Mutating a minibinder against 6,7-dimethyl-8-ribityllumazine synthase

The target is 6,7-dimethyl-8-ribityllumazine synthase from Pseudomonadota.

Target sequence: MKKKILIISSSFYKDLEKNLLTSALKEIDKKLFDVNHFSVSGAYEIPQLLNILLKDKKYAFCIALGCIIKGETPHFDIISQSVSDKLLEISIKYNVPVSNGILNCNNFKQAEVRSDPKLKNKGGEAVLAALSVYNSIYKLK

Starting binder: DDEREAIRQRLLRRARAYFEFIRQIMREDPEEGRKLFAQTAAHFVQDAREYGFSPAEIEEMLREILQ

Predicted complex (target, then binder):
């Protein structure tokens, strides 16, 4: 029986979301995992939906994907820190790995490089980080 | 050169994470675990060859993964 993975992505920057999602999916072995993917309109909504889903669904680990770009996102610093803090809080609340693949970038070019599966592959790195935490938790049992 | 090393490290990190996950499966279902291990090893070797790593380089990477 396959373990389930949750991916929640922000569509605020659609091309960047596509890059991050492609990057993440390339690192997931579909013989081992089933992927549930949800898209929300902005990074701020990711923790909200994550909390709702985790109330009655179980996942091996969860991945948040998105971009917040300084100068294009009002209140960049506040939104970036608030989302990051809430993802960690939810991970602790539900005892499930939640990997923060939301890129906080100074400009669009930086986001393109970081999200690109052929370059920095940050979506893929988020998956591998979550799997690594999952493996560590299992070893404690 | 730096790109090649980055690819090498990505392949190693991915392989390590999946082999550790498969060890968990092997404890519960040894036959399925062995099958998945063989498939994962084959995919690693194929990916490394496609990126241009030599047989000697692939052997070294496998040694690093398994220890």

All structures and effects on binding below were computed, not measured in an experiment.

Round 1 changed the binder's tyrosine 18 to histidine and arginine 27 to glutamine, both in helix 1. Tyr18 had hydrogen-bonded to the backbone of target Glu27 and Asp29 and packed against Leu32, Phe33 and Leu131, while Arg27 rested on target Tyr138. The variant came out behind in the prediction. It had no reliable pose, but histidine is plausibly too short and polar to do both of the tyrosine's jobs.

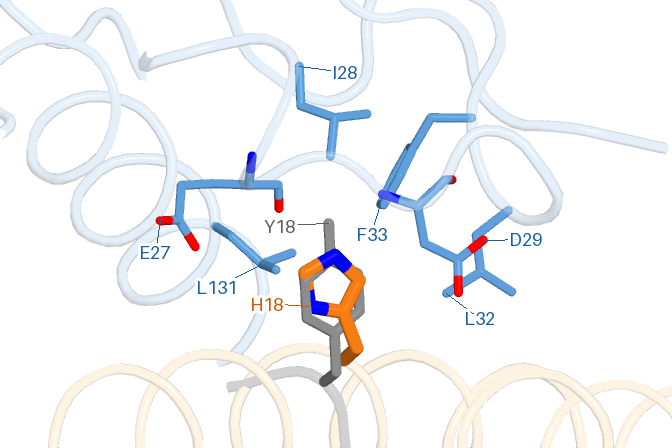
Tyrosine 18 to histidine near target Glu27, Asp29, Leu32, Phe33 and Leu131, with the old side chain gray, the new one orange and target residues blue. These views use one predicted model apiece and draw its polar contacts as dashes; the discussion ignores those that don't recur across predictions.

Round 2 tried arginine 14 to glutamate, phenylalanine 21 to glutamate and arginine 27 to valine. On the target, Arg14 had formed a salt bridge with Glu27, Phe21 had packed against Lys3, Leu32, Phe33, Leu131 and Tyr134, and Arg27 had touched Tyr138. This was predicted to be very damaging, and no convincing complex emerged. One new carboxylate would face an acid and the other a greasy patch, so either could be responsible.

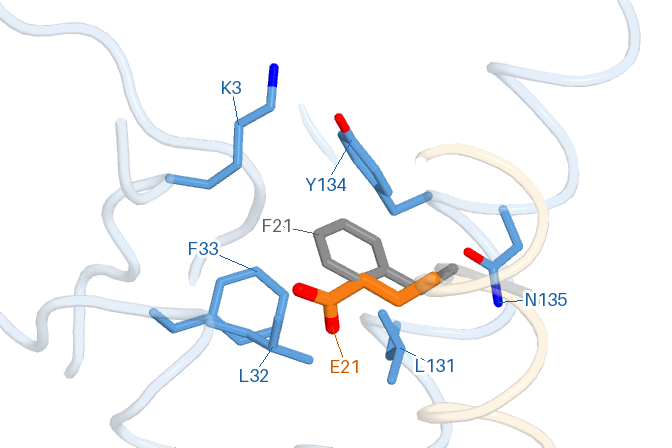
Phenylalanine 21 to glutamate, overlaid on the earlier pose, by target Leu32, Phe33, Leu131 and Tyr134.

Round 3 combined arginine 13 to phenylalanine, arginine 14 to glutamine and isoleucine 25 to lysine. Both arginines had lain against target Leu128, with Arg14 also supplying the salt bridge, and Ile25 had grazed target Leu32. The prediction put it far behind. Its placement was uncertain, leaving the lost charge pair as one suspect.

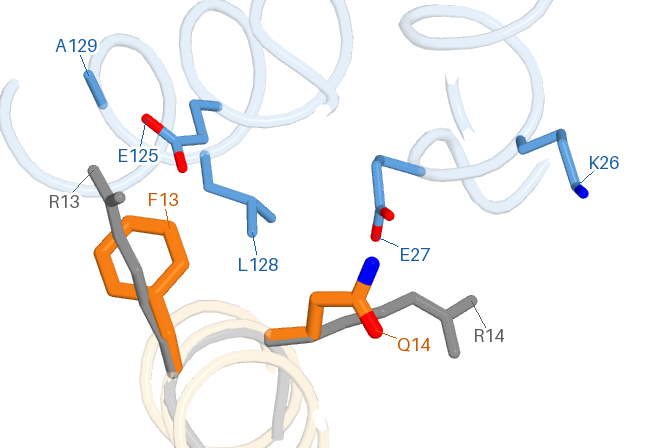
Arginine 14 to glutamine and arginine 13 to phenylalanine, overlaid on the earlier pose, near target Glu27 and Leu128.

Round 4 changed alanine 17 to leucine, phenylalanine 21 to tyrosine and, in helix 2, glutamine 46 to glutamate. Ala17 had touched target Leu131 and made a backbone hydrogen bond to Asn135, Phe21 occupied the hydrophobic patch, and Gln46 had no stable partner. The set came out ahead in the prediction and became the baseline.

Leu17 kept the alanine's contacts and also reached target Leu128 and Ser132, probably filling unused space. Tyr21 stayed on target Leu32, Phe33 and Tyr134, while Glu46 found no partner. The binder's Arg14 and Glu28 also gained hydrogen bonds to the target's Lys26 backbone and Tyr138, respectively. No single mutation can claim the gain.

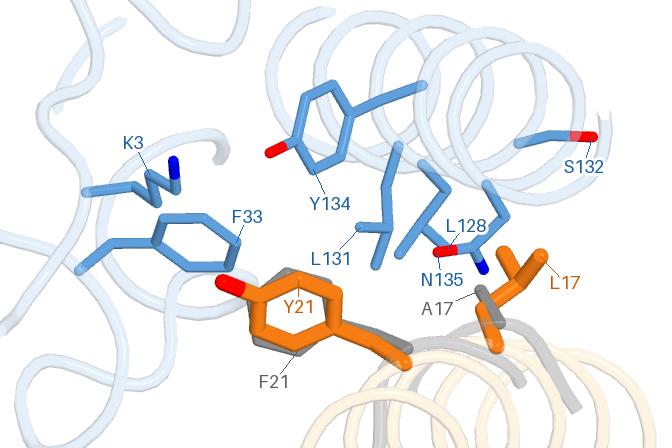
Phenylalanine 21 to tyrosine and alanine 17 to leucine among target Phe33, Leu128, Leu131, Ser132 and Tyr134.

Round 5 took arginine 13 to asparagine and tyrosine 21 to glutamate, replacing residues that packed on target Leu128 and on Leu32, Phe33 and Tyr134, respectively. The pair was predicted to be severely damaging. No trustworthy pose remained, and as in round 2, stripping water from a carboxylate on a hydrophobic surface may have been costly.

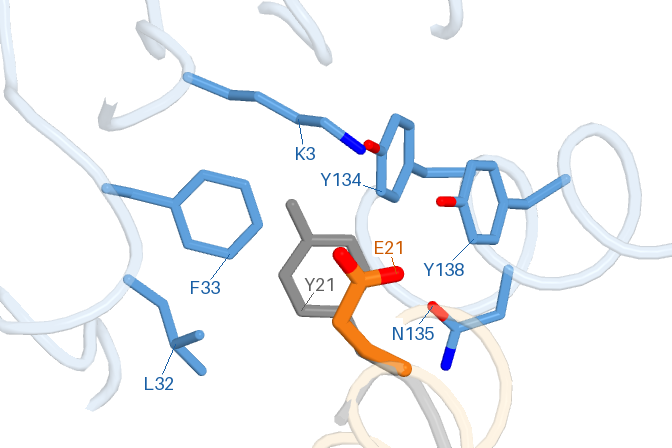
Tyrosine 21 to glutamate beside target Leu32, Phe33 and Tyr134.

Round 6 changed glutamate 28 to arginine and tyrosine 51 to arginine. Glu28 had hydrogen-bonded to target Tyr138, and Tyr51 had only brushed target Lys26. The swaps were predicted to be tolerated, with no real gain, and the baseline stayed. Arg28 both bonded to and packed on Tyr138, Arg51 made no lasting contact, and the binder's Arg14 lost its bond to Lys26. A neutral tyrosine can partner either charge, which may explain the indifference at position 28.

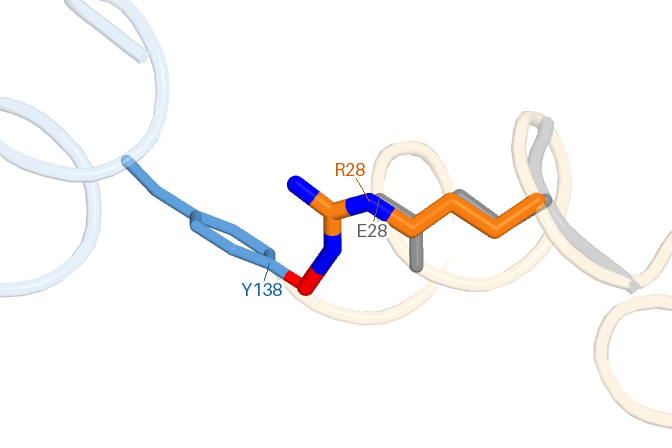
Glutamate 28 to arginine next to target Tyr138.

Round 7 brought arginine 4 to lysine, glutamine 24 to asparagine, threonine 40 to serine and histidine 43 to threonine. Gln24 had packed on target Tyr138 and Thr40 had skimmed Asp29 and Leu32, while the other two had no consistent contacts. Together they were predicted to be advantageous, and all were kept. Asn24 still met Tyr138, Ser40 grazed Asp29 and Lys4 stayed free. Thr43 added a hydrogen bond from helix 2 to target Lys31, a possible source of the gain.

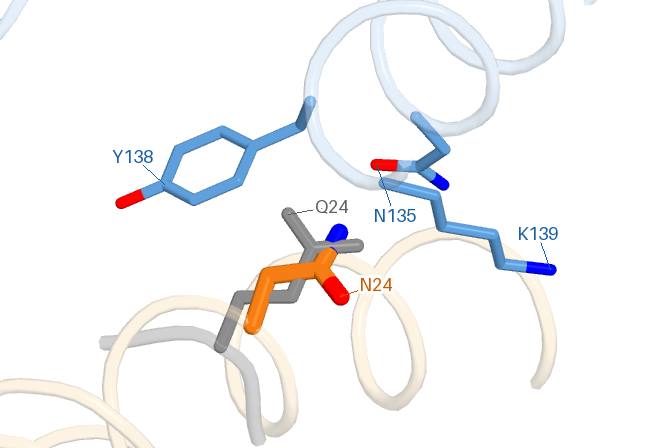
Glutamine 24 to asparagine near target Asn135, Tyr138 and Lys139.

Round 8 tested arginine 14 to proline, leucine 17 to tyrosine and glutamate 28 to tryptophan. Arg14 had engaged target Lys26, Glu27 and Leu128, Leu17 had sat against Leu128, Leu131 and Ser132, and Glu28 had bonded to Tyr138. This variant fell far behind in the prediction, without a dependable pose. Proline removes the salt bridge and tends to break helices, and tyrosine may overfill the leucine's space.

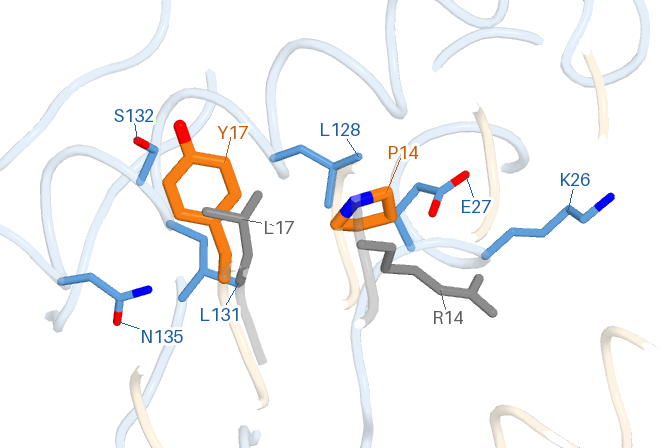
Leucine 17 to tyrosine and arginine 14 to proline, overlaid on the earlier pose, near target Glu27, Leu128, Leu131 and Ser132.

Round 9 changed tyrosine 21 to histidine and threonine 43 to alanine. Tyr21 had contacted target Leu32, Phe33, Tyr134 and Tyr138, and Thr43 had bonded to Lys31. The pair was predicted to be damaging. His21 kept those neighbors and added a hydrogen bond to target Asn135, whereas Ala43 lost touch with the target. The smaller, more polar ring or the missing hydroxyl at position 43 could have outweighed that new bond.

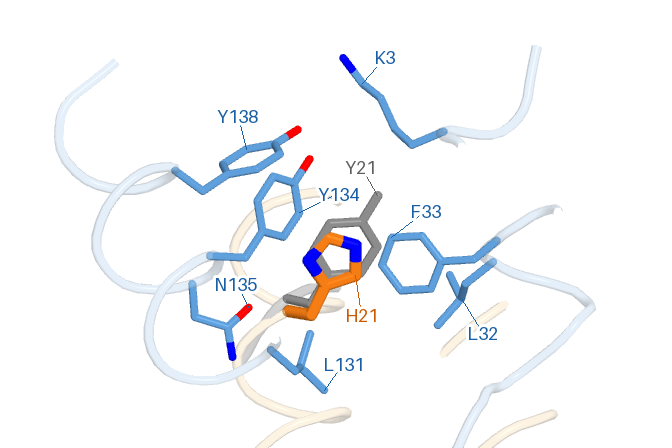
Tyrosine 21 to histidine among target Leu32, Phe33, Tyr134, Asn135 and Tyr138.

Round 10 tried arginine 14 to lysine, isoleucine 22 to alanine and glutamate 28 to lysine. Their respective target partners had been the Lys26, Glu27 and Leu128 cluster, Leu32, and Tyr138. The variant came out about level in the prediction and was not adopted. Lys14 reproduced the arginine's contacts, suggesting that a long cationic side chain is what matters there. Ala22 lost Leu32 and Lys28 hardly reached Tyr138, perhaps offset by binder Ile25 settling on Tyr138 and Thr43 bonding to target Asp29.

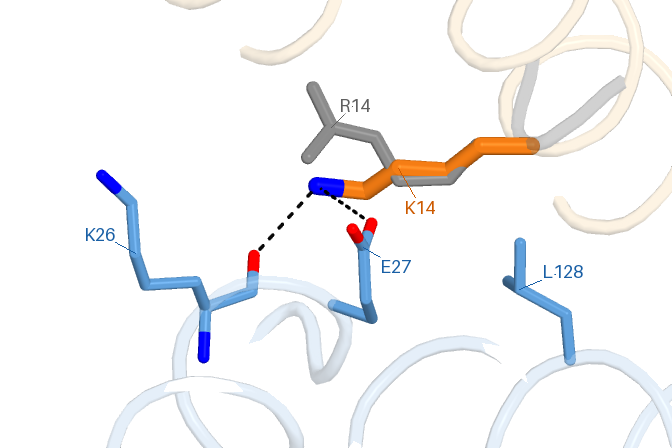
Arginine 14 to lysine beside target Lys26, Glu27 and Leu128.

Round 11 made arginine 10 to glutamate, glutamate 20 to threonine and isoleucine 25 to phenylalanine. Arg10 had bonded to the target's Pro117 backbone and touched Asn121, Glu20 had met Asn135 and formed a salt bridge with Lys139, and Ile25 had brushed Tyr138. The predicted damage was large, and the binder could not be placed with confidence. Losing the bridge and putting an acid near target Glu27 are both plausible causes.

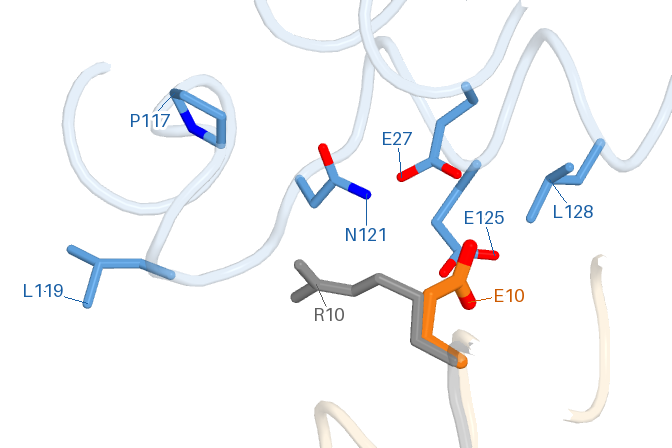
Arginine 10 to glutamate, overlaid on the earlier pose, near target Glu27, Pro117, Asn121 and Glu125.

Round 12 changed arginine 10 to asparagine, arginine 27 to glutamate and glutamine 39 to alanine. Arg10 had reached target Pro117 and Asn121, Arg27 by now had no regular partner, and Gln39 had packed on target Lys31. In the prediction this came out ahead, making it the new baseline. Asn10 hydrogen-bonded to target Glu27, Ala39 still touched Lys31, and the binder's new Glu27 formed a salt bridge with target Lys139, on which binder Glu20 no longer packed. Turning an idle positive charge into a complementary negative one probably helped.

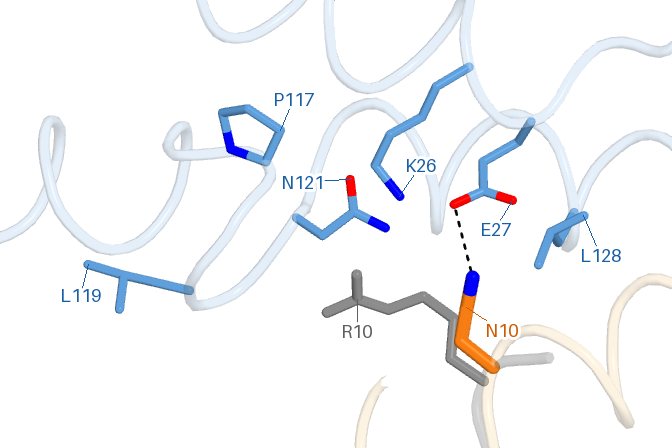
Arginine 10 to asparagine near target Glu27, Pro117 and Asn121.

Round 13 combined asparagine 10 to arginine, tyrosine 21 to phenylalanine, glutamate 27 to arginine and threonine 43 to glutamate. The outgoing residues had contacted, in order, target Glu27, the hydrophobic patch, Lys139 and Asp29. The combination was predicted to be highly damaging. Arg10 recovered its old contacts and Phe21 regained target Leu131, but Arg27 gave up the Lys139 bridge. Glu43 paired with target Lys31 while sitting close to the like-charged Asp29. That repulsion and the lost bridge may share the blame.

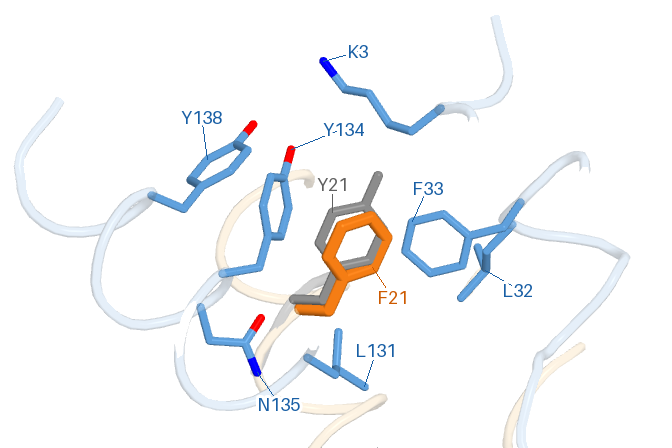
Tyrosine 21 to phenylalanine among target Leu32, Phe33, Leu131 and Tyr134.

Round 14 changed glutamate 3 to lysine and leucine 36 to methionine. Glu3 had just reached target Lys118, and Leu36, in helix 2, had packed on target Leu32. The prediction placed the variant behind. Met36 kept its contact, Lys3 had none, and binder Glu28 stopped packing on target Tyr138. These small shifts do not clearly explain the drop.

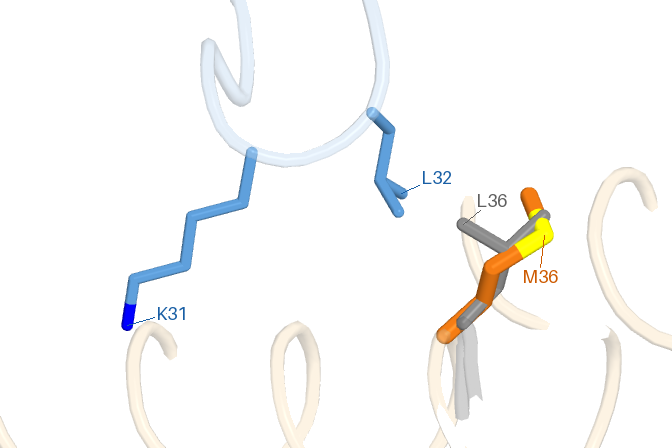
Leucine 36 to methionine beside target Lys31 and Leu32.

Round 15 tried aspartate 2 to glycine and isoleucine 25 to valine. Asp2, at the N-terminal tip, had no steady partner, and Ile25 had packed on target Tyr138. The two were predicted to be advantageous and entered the baseline. Gly2 stayed free, Val25 only grazed Tyr138, and binder Tyr21 gained a backbone hydrogen bond to target Asn135. The helix may have seated a little differently, though the cause is unclear.

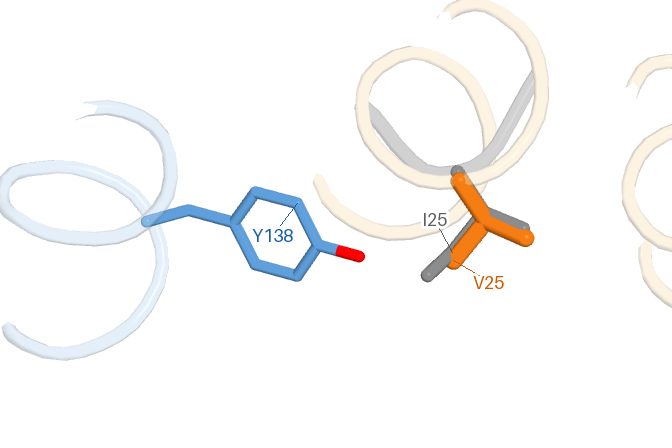
Isoleucine 25 to valine next to target Tyr138.

Round 16 changed asparagine 10 to valine, arginine 14 to valine and glutamate 20 to arginine. Asn10 had lightly touched target Glu27 and Leu128, Arg14 still held its salt bridge and backbone bond, and Glu20 had packed on target Asn135. The variant came out far behind in the prediction, with no credible pose. Valine cannot replace Arg14's polar contacts, and Arg20 might be repelled by target Lys139.

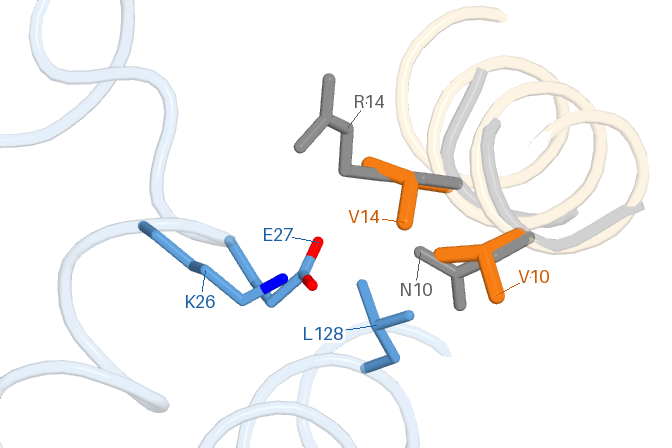
Arginine 14 to valine and asparagine 10 to valine, overlaid on the earlier pose, near target Lys26, Glu27 and Leu128.

The best design was the round 15 baseline, carrying the mutations from rounds 4, 7, 12 and 15. It came out far ahead of the starting binder in the prediction, with a confidently modelled interface.

Final binder: DGEKEAIRQNLLRRARLYFEYIRNVMEEDPEEGRKLFAASAATFVEDAREYGFSPAEIEEMLREILQ

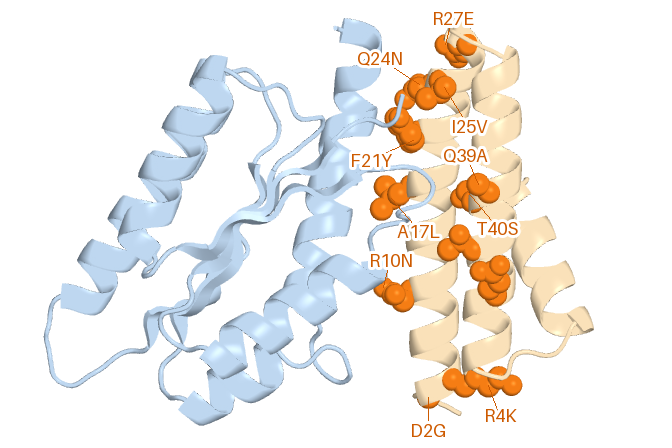
The final complex, with the target pale blue, the binder pale orange and side chains that differ from the start shown as orange spheres.

Since mutations always came in groups, the preferences at individual positions are inferences. The predictions favor a hydrophobic center on helix 1: leucine at 17 against target Leu128, Leu131 and Ser132, and tyrosines at 18 and 21 over the patch around Leu32 and Phe33, with Tyr18 also bonding to the target backbone. Around that center, they favor arginine or lysine at 14 for target Glu27, and an acid at binder position 27 for target Lys139. Position 28 appears more permissive.

On helix 2, they favor leucine at 36 against target Leu32 and threonine at 43 beside Asp29 and Lys31, with binder Glu46 also pairing with Lys31 in the final model. They argue against losing the positive charge at 14, histidine at 18 or 21, and glutamate at 21 or 43.